Target, the bacterial addiction module toxin RelE: MYKIELSNLAGKELEKIYRSDPKLYSRFITVIESLKIAPLQGKCLKGKLKGDYSFLVGDYRIIYTIHKYRLLVYIIDLGHRGEIYRQRS

Starting nanobody, numbered sequentially along the chain: QVQLQESGGGLVQPGGSLRLSCAASGFLFDNANIYWVRQAPEKGLEWVSTIFIDEEQIYYKDSVKGRFTVSRDNAKNTLYLQMNSLKPEDAAQYYCARLVRIISNELYRGQGTQVTVSS

A model of the two together, with the target as the first chain:
């Protein structure tokens, strides 16, 4: 099984979700848990995010990468679909 | 106590079909994620399908898409894996499984059922 690590950005988004929408938080946790067993169930992204994966959670999405050598799934970002691609510093 | 019991395995020719069953006792499938996984002698545990019960969504490993179909009967607490167009590379011990806890890497599964594909 794969280990899960979250970026600081993804961790902060989960904290916001935990406080505002506990049901959505539970759905995110359930999906992240599934990536331990099934990291390839997500959609392989193209273009700017080539090599990364996306998994939809309602109106939200999780962006992650797979480090096969390390058996690691790294959660890069999560949040509302429109906001993930627009809010970069 | 939670128990998972797989059944329906057997020997088939290439191109044949089998339907596996996964019966659960001690819990309902509601709010649970269930996985089909398989293990061949020369390989580790391989993911086949994920079933998100609450969303009624099912995901498949690319190599089995279009050939394998998961269905469920929550009243009977049973999950099915319909396998069509079987190939030699599908031969394995098949398990239905669930994770115990998100922090733990423990996969809770039954004894498995053997699928053999030979010409």
């Amino acid at each position: 099984m794969y280990k899960i690590e979250l970026s600081n950005l993804a961790g902060k988004e989960l904290e916001k979700i935990y406080r505002s929408d506990p049901k959505l938080y539970s759905r995110f946790i359930t999906v992240i848990e599934s990536l331990k067993i099934a990291p390839l169930q997500g959609k392989c992204l193209k273009g700017k995010l080539k090599g990364d994966y996306s998994f939809l959670v309602g109106d939200y999405r999780i962006i992650y990468t797979i480090h096969k050598y390390r058996l690691l799934v790294y959660i890069i970002d999560l949040g509302h679909r429109g906001e993930i691609y627009r809010q970069r510093s | 106590q939670v128990q998972l019991q797989e059944s329906g395995g057997g020997l088939v020719q290439p191109g044949g079909s089998l339907r596996l069953s996964c019966a659960a006792s001690g819990f309902l499938f509601d709010n649970a994620n269930i996985y089909w996984v398989r293990q061949a002698p020369e390989k580790g545990l391989e993911w086949v399908s994920t079933i998100f019960i609450d969303e009624e969504q099912i995901y498949y490993k690319d190599s089995v898409k279009g050939r394998f179909t998961v269905s469920r009967d929550n009243a009977k607490n049973t999950l099915y894996l319909q396998m069509n167009s079987l190939k030699p590379e599908d031969a394995a011990q098949y398990y239905c499984a669930r994770l115990v806890r998100i922090i733990s890497n423990e996969l809770y599964r039954g004894q498995g059922t053997q699928v053999t594909v030979s010409s």

All structures and binding effects here are computed rather than measured, so they may be mistaken.

## Variant 1

Q: What does Tyr35Glu + Leu99Arg + Ile102Lys, in CDR1 and CDR3, do to the starting nanobody?

A: The predicted effect is strongly negative. Originally, binder Tyr35 and Leu99 both rest against target Ile37, and binder Ile102 against target Ile29. The variant has no reliable pose, but charged groups probably suit these hydrophobic neighbours poorly.

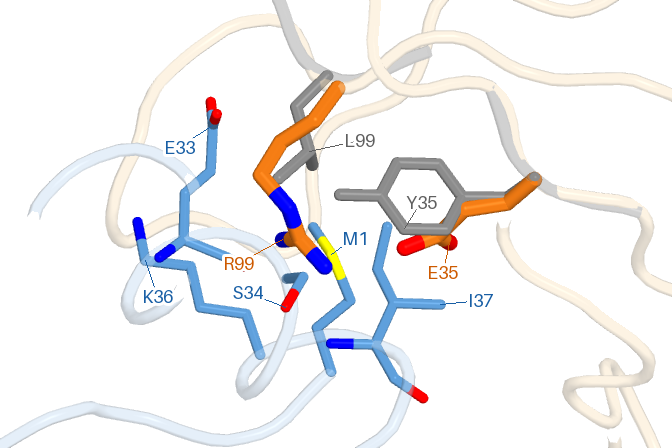
Leu99Arg + Tyr35Glu overlaid on the starting pose, with old side chains gray, new ones orange, and target Met1, Glu33 and Ile37 blue. The close-ups each come from a single predicted structure, whose polar contacts are dashed; some don't hold up in repeat predictions, and the text doesn't count them.

## Variant 2

Q: How does Phe52Tyr + Tyr59Gln + Leu107Trp, in CDR2 and CDR3, fare?

A: It is predicted to be very damaging. In the current lead, binder Phe52 and Tyr59 share target Phe55, while binder Leu107 meets target Ile37. The new contacts are uncertain, though glutamine gives up an aromatic ring and the larger replacements may crowd the interface.

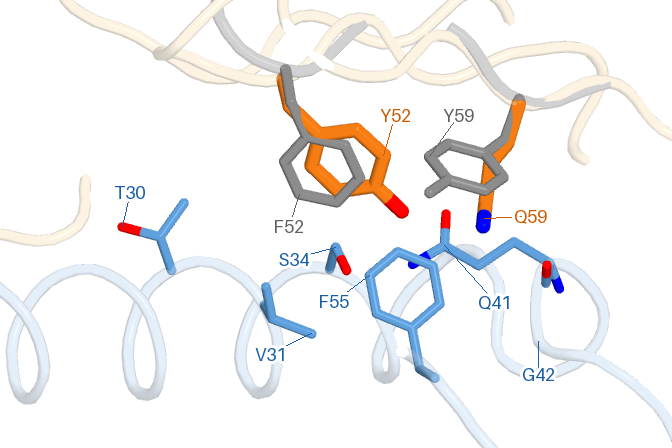
Phe52Tyr + Tyr59Gln on the starting pose, near target Val31 and Phe55.

## Variant 3

Q: What about Asn33Leu + Phe52Asn + Asn105Tyr, one mutation per CDR?

A: A large negative effect is predicted, with no dependable pose. Leucine cannot reproduce binder Asn33's hydrogen bond to the target Thr30 backbone. Small, polar asparagine is also unlikely to cover target Val31 and Phe55 as binder Phe52 does.

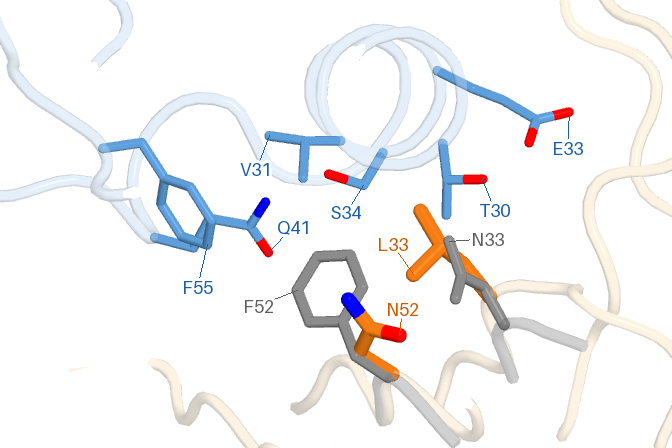
Phe52Asn + Asn33Leu on the starting pose, beside target Thr30, Val31 and Phe55.

## Variant 4

Q: How does CDR1 respond to Asn33Asp + Tyr35Arg?

A: The pair is predicted to be highly damaging. Binder Asn33 and Tyr35 lie along a target helix, touching its Thr30, Ser34 and Ile37. The variant cannot be placed reliably, but burying new charges there could cost more in lost hydration than it returns.

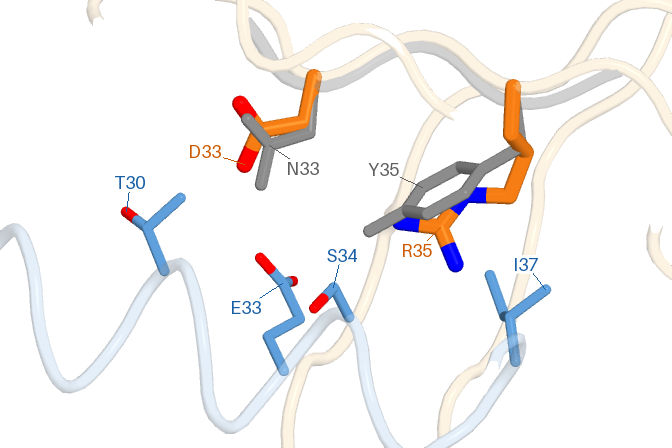
Tyr35Arg + Asn33Asp on the starting pose, along target Thr30, Ser34 and Ile37.

## Variant 5

Q: What follows from Phe52His + Leu99Tyr + Ile102Tyr, in CDR2 and CDR3?

A: The prediction is strongly negative, and the pose is unresolved. Each mutation puts a polar group where a hydrocarbon side chain meets the target, which may suit target Val31, Ile37 and Ile29 less well.

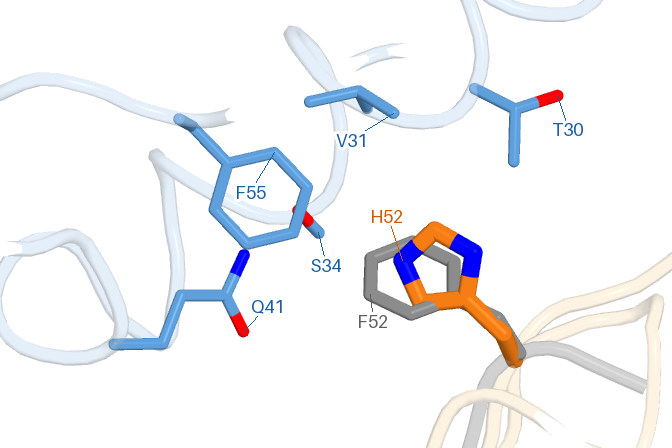
Phe52His on the starting pose, near target Val31, Ser34 and Phe55.

## Variant 6

Q: What does Ile102Trp + Glu106Trp + Leu107Met do within CDR3?

A: It is predicted to be damaging. Binder Ile102 originally contacts target Ile29 and Glu33, while binder Glu106 only grazes target Met1. The tryptophans may be too bulky, but without a trustworthy pose the cause stays open.

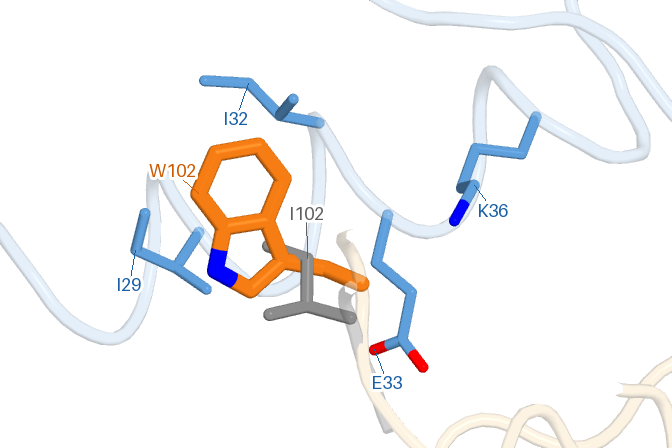
Ile102Trp with target Ile29, Ile32, Glu33 and Lys36.

## Variant 7

Q: How does Asn33Ser + Tyr35Met + Phe52Tyr, in CDR1 and CDR2, compare?

A: Its predicted effect is sharply negative. The original residues all touch the target helix between Thr30 and Ile37, and no convincing pose emerges without them. Since charge is unchanged, shape or hydrogen-bond geometry may matter here.

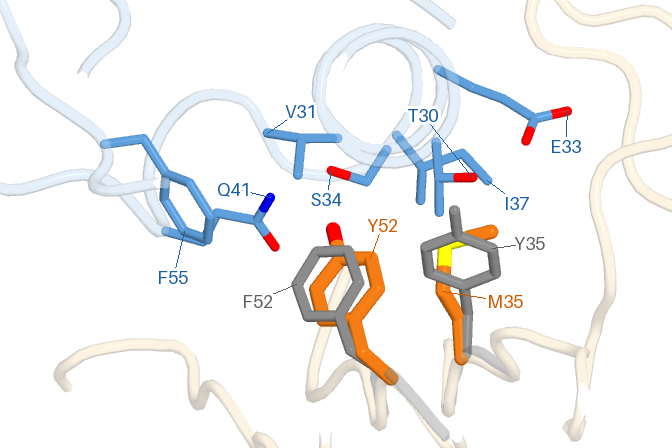
Phe52Tyr + Tyr35Met on the starting pose, near target Ser34, Ile37 and Phe55.

## Variant 8

Q: What happens with Tyr35Lys + Glu55Tyr + Leu107Asp, across the CDRs?

A: This variant is predicted to be severely damaging, and its placement is uncertain. Tyrosine cannot keep binder Glu55's salt bridge to target Arg27. The other mutations put charges at positions that cover target Ile37, probably a poor match.

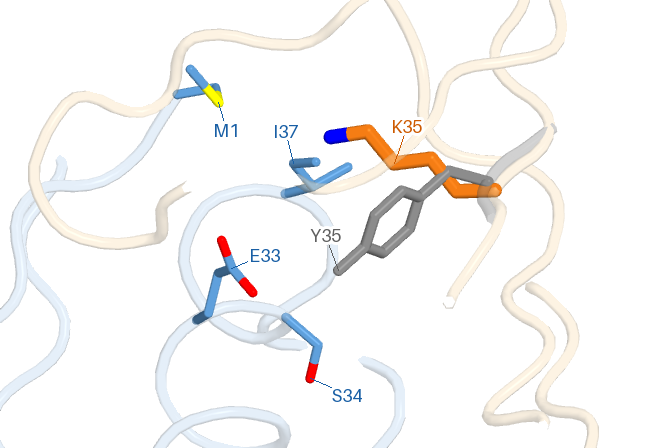
Tyr35Lys on the starting pose, beside target Glu33, Ser34 and Ile37.

## Variant 9

Q: How does CDR2 respond to Thr50Ser + Phe52Tyr + Tyr59Arg?

A: The predicted effect is large and negative. In the current lead, binder Thr50 hydrogen-bonds to target Gln41, and both aromatic residues lean on target Phe55. Disturbing that cluster is a plausible cause, although the new contacts are unresolved.

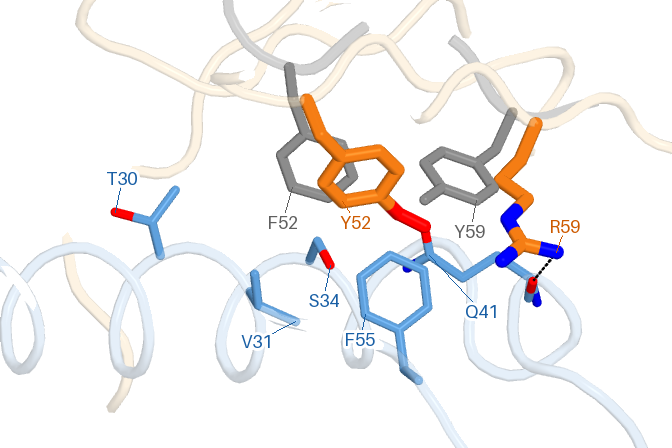
Phe52Tyr + Tyr59Arg with target Val31, Gln41 and Phe55.

## Variant 10

Q: What comes of Leu99Phe + Ile102Pro + Ile103Val in CDR3?

A: It is predicted to be strongly advantageous and becomes the current lead. Binder Phe99 keeps leucine's contacts with target Met1, Glu33 and Ile37 and also reaches Lys36. Binder Pro102 stays against target Ile29 and adds a backbone hydrogen bond to target Lys36, which binder Val103, like its predecessor, only brushes.

Elsewhere, binder Asn33 and Tyr35 gain hydrogen bonds to target Glu33, while binder Phe52 leaves target Thr30. The ring may fill space better and proline may steady the loop, but their contributions cannot be separated.

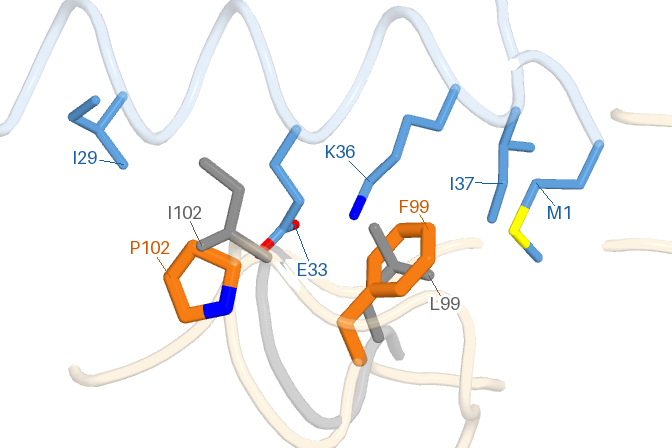
Leu99Phe + Ile102Pro with target Met1, Ile29, Lys36 and Ile37.

## Variant 11

Q: What does Ile53Asn + Glu55Asp + Gln57Arg do in CDR2?

A: The predicted effect is positive, and these mutations carry forward. Binder Gln57 only skims target Arg27, whereas its arginine replacement lies against target Phe55 and hydrogen-bonds to the target Leu56 backbone. That longer reach may outweigh the nearby like charge of target Arg27. Binder position 53 loses most of its contact with target Thr30, and binder position 55 has no stable partner immediately before or after.

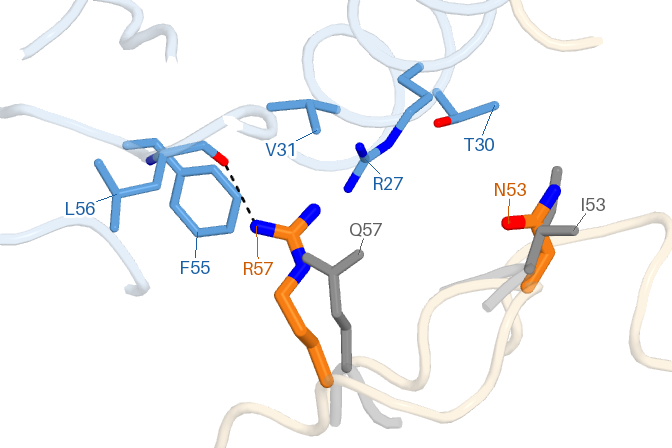
Gln57Arg + Ile53Asn with target Arg27, Thr30, Phe55 and Leu56.

## Variant 12

Q: How does Val100Gly + Val103Phe + Asn105Ser, in CDR3, fare?

A: It is predicted to be very damaging. Binder Phe103 gains packing with target Ile29 and Ile32, plus a backbone hydrogen bond to target Lys36. However, binder positions 102 and 105 lose their hydrogen bonds to that lysine, and the serine hardly reaches target Met1. Binder position 100 makes no lasting contact either way, but glycine could loosen the loop.

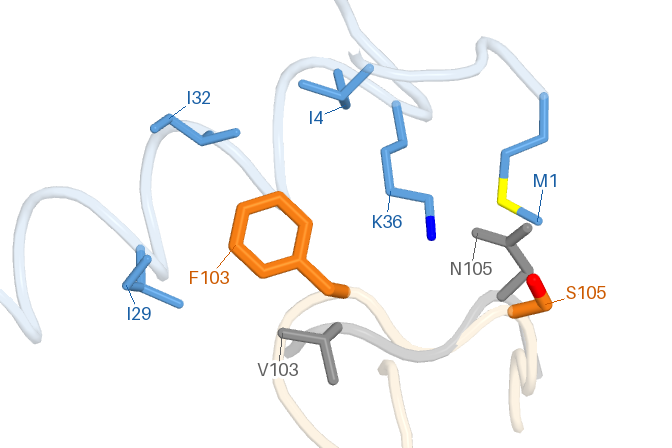
Val103Phe + Asn105Ser with target Met1, Ile29, Ile32 and Lys36.

## Variant 13

Q: What about Asp54Trp + Val103Phe, in CDR2 and CDR3?

A: The pair is predicted to be advantageous and gives the new current lead. Where binder Asp54 lacks a steady partner, tryptophan covers target Arg27, Val31 and Val57 and hydrogen-bonds to target Thr30. Binder Phe103 nestles among target Ile4, Ile29, Ile32, Glu33 and Lys36, with a backbone hydrogen bond to that glutamate.

The added hydrophobic burial seems to outweigh hydrogen bonds lost by binder Asn33 and Tyr35. Val103Phe also appears in variant 12, suggesting that the accompanying mutations matter greatly.

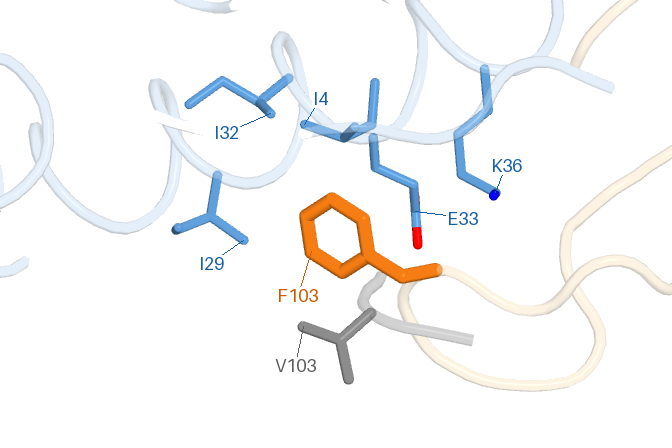
Val103Phe with target Ile4, Ile29, Ile32, Glu33 and Lys36.

## Variant 14

Q: What follows from Tyr35Thr + Phe52Met + Leu107Ile, across the CDRs?

A: A strongly negative effect is predicted, with no reliable pose. Binder Tyr35 and Phe52 flank target Ser34, and binder Leu107 covers target Met1 and Ile37. Short threonine and flexible methionine probably cannot replace the broad surfaces of the rings.

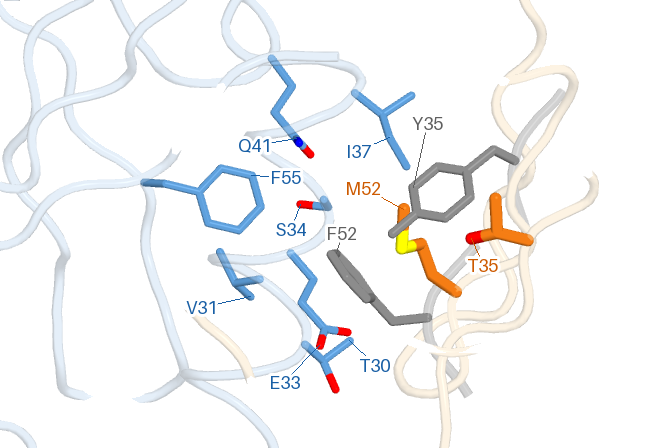
Phe52Met + Tyr35Thr on the earlier pose, near target Ser34, Ile37 and Phe55.

## Variant 15

Q: How does CDR3 respond to Pro102Lys + Phe103Arg + Leu107Val?

A: The combination is predicted to be highly damaging. Neither charged residue finds a stable partner, so binder Phe103's hydrophobic contacts vanish. Binder Val107 keeps target Ile37 but misses Met1, and binder Trp54 loses its hydrogen bond. Repulsion from target Lys36 may contribute.

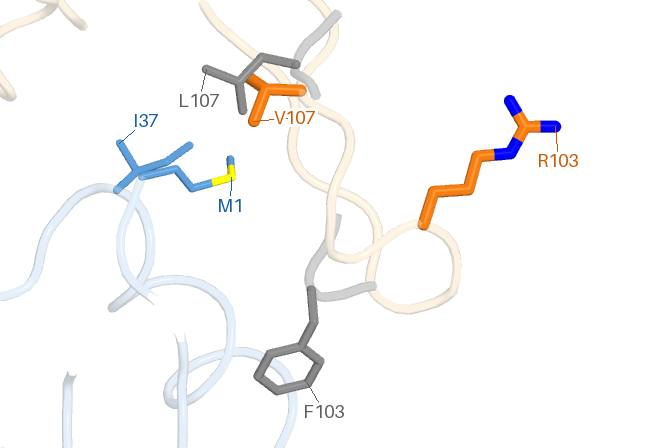
Phe103Arg + Leu107Val with target Met1 and Ile37, the earlier binder overlaid on the new pose.

## Variant 16

Q: What does Tyr59Phe + Phe99Glu + Ser104Trp do in CDR2 and CDR3?

A: Its predicted effect is severely negative, and the pose is uncertain. Binder Phe99 sits against target Glu33 and Ile37, so glutamate there would plausibly face both a like charge and a hydrophobic surface. The other mutations may share the blame.

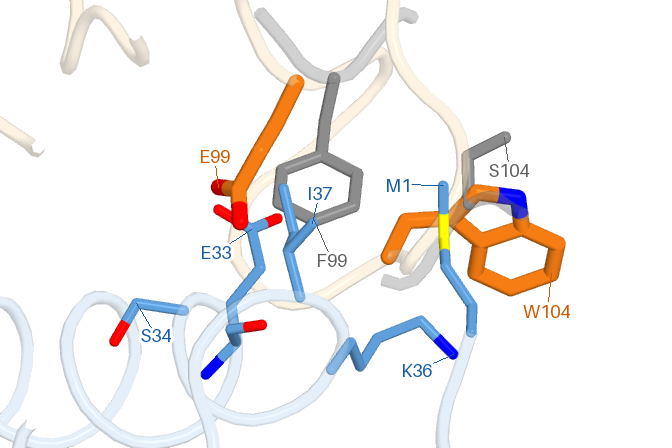
Phe99Glu + Ser104Trp on the earlier pose, near target Met1, Glu33 and Ile37.

## Variant 17

Q: How does Trp54Glu + Tyr59Met, in CDR2, compare?

A: It is predicted to be damaging. Binder Glu54 merely grazes target Ser26 and Arg27, giving up tryptophan's packing, and binder Phe103 loses target Ile4 and its backbone hydrogen bond. Binder Met59 keeps target Phe55 and adds Gln41. Restored CDR1 hydrogen bonds and a salt bridge from binder Asp55 to target Arg27 apparently do not compensate.

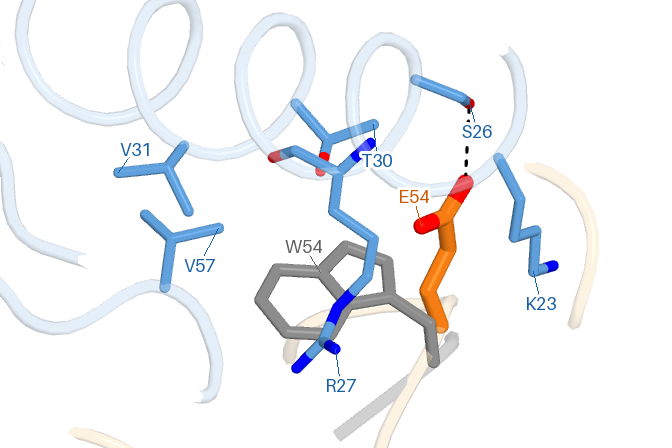
Trp54Glu with target Ser26, Arg27, Thr30, Val31 and Val57.

## What the predictions favor

The best design is variant 13, predicted to be strongly advantageous over the start, with a confidently modelled interface: QVQLQESGGGLVQPGGSLRLSCAASGFLFDNANIYWVRQAPEKGLEWVSTIFNWDERIYYKDSVKGRFTVSRDNAKNTLYLQMNSLKPEDAAQYYCARFVRPFSNELYRGQGTQVTVSS

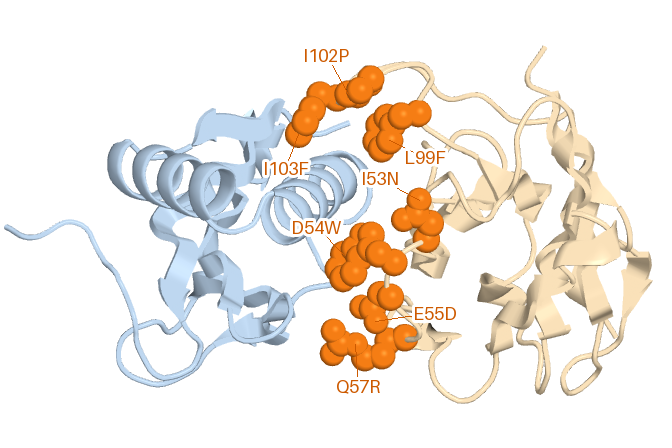
The final complex, with target pale blue, binder pale orange and mutated side chains as orange spheres.

The design carries Ile53Asn + Asp54Trp + Glu55Asp + Gln57Arg + Leu99Phe + Ile102Pro + Ile103Phe. Because mutations always come in groups, preferences at single positions are inferences.

The predictions favor aromatic side chains along the target helix from Arg27 to Ile37. In CDR2, binder Phe52 and Trp54 cover target Val31, with binder Tyr59 against target Phe55. Binder Tyr35, Phe99 and the aliphatic Leu107 surround target Ile37, while binder Phe103 reaches target Ile4, Ile29 and Ile32. Framework Trp47 adds packing on target Ala38 and Gln41, and the small, polar binder residues Thr50 and Asn105 hydrogen-bond to target Gln41 and Lys36, respectively.

The predictions disfavor replacing binder Tyr35 or Phe52, and placing charges at binder positions 35, 54, 99, 102 or 103. Keeping hydrophobic coverage appears more valuable than trading it for extra polar bonds.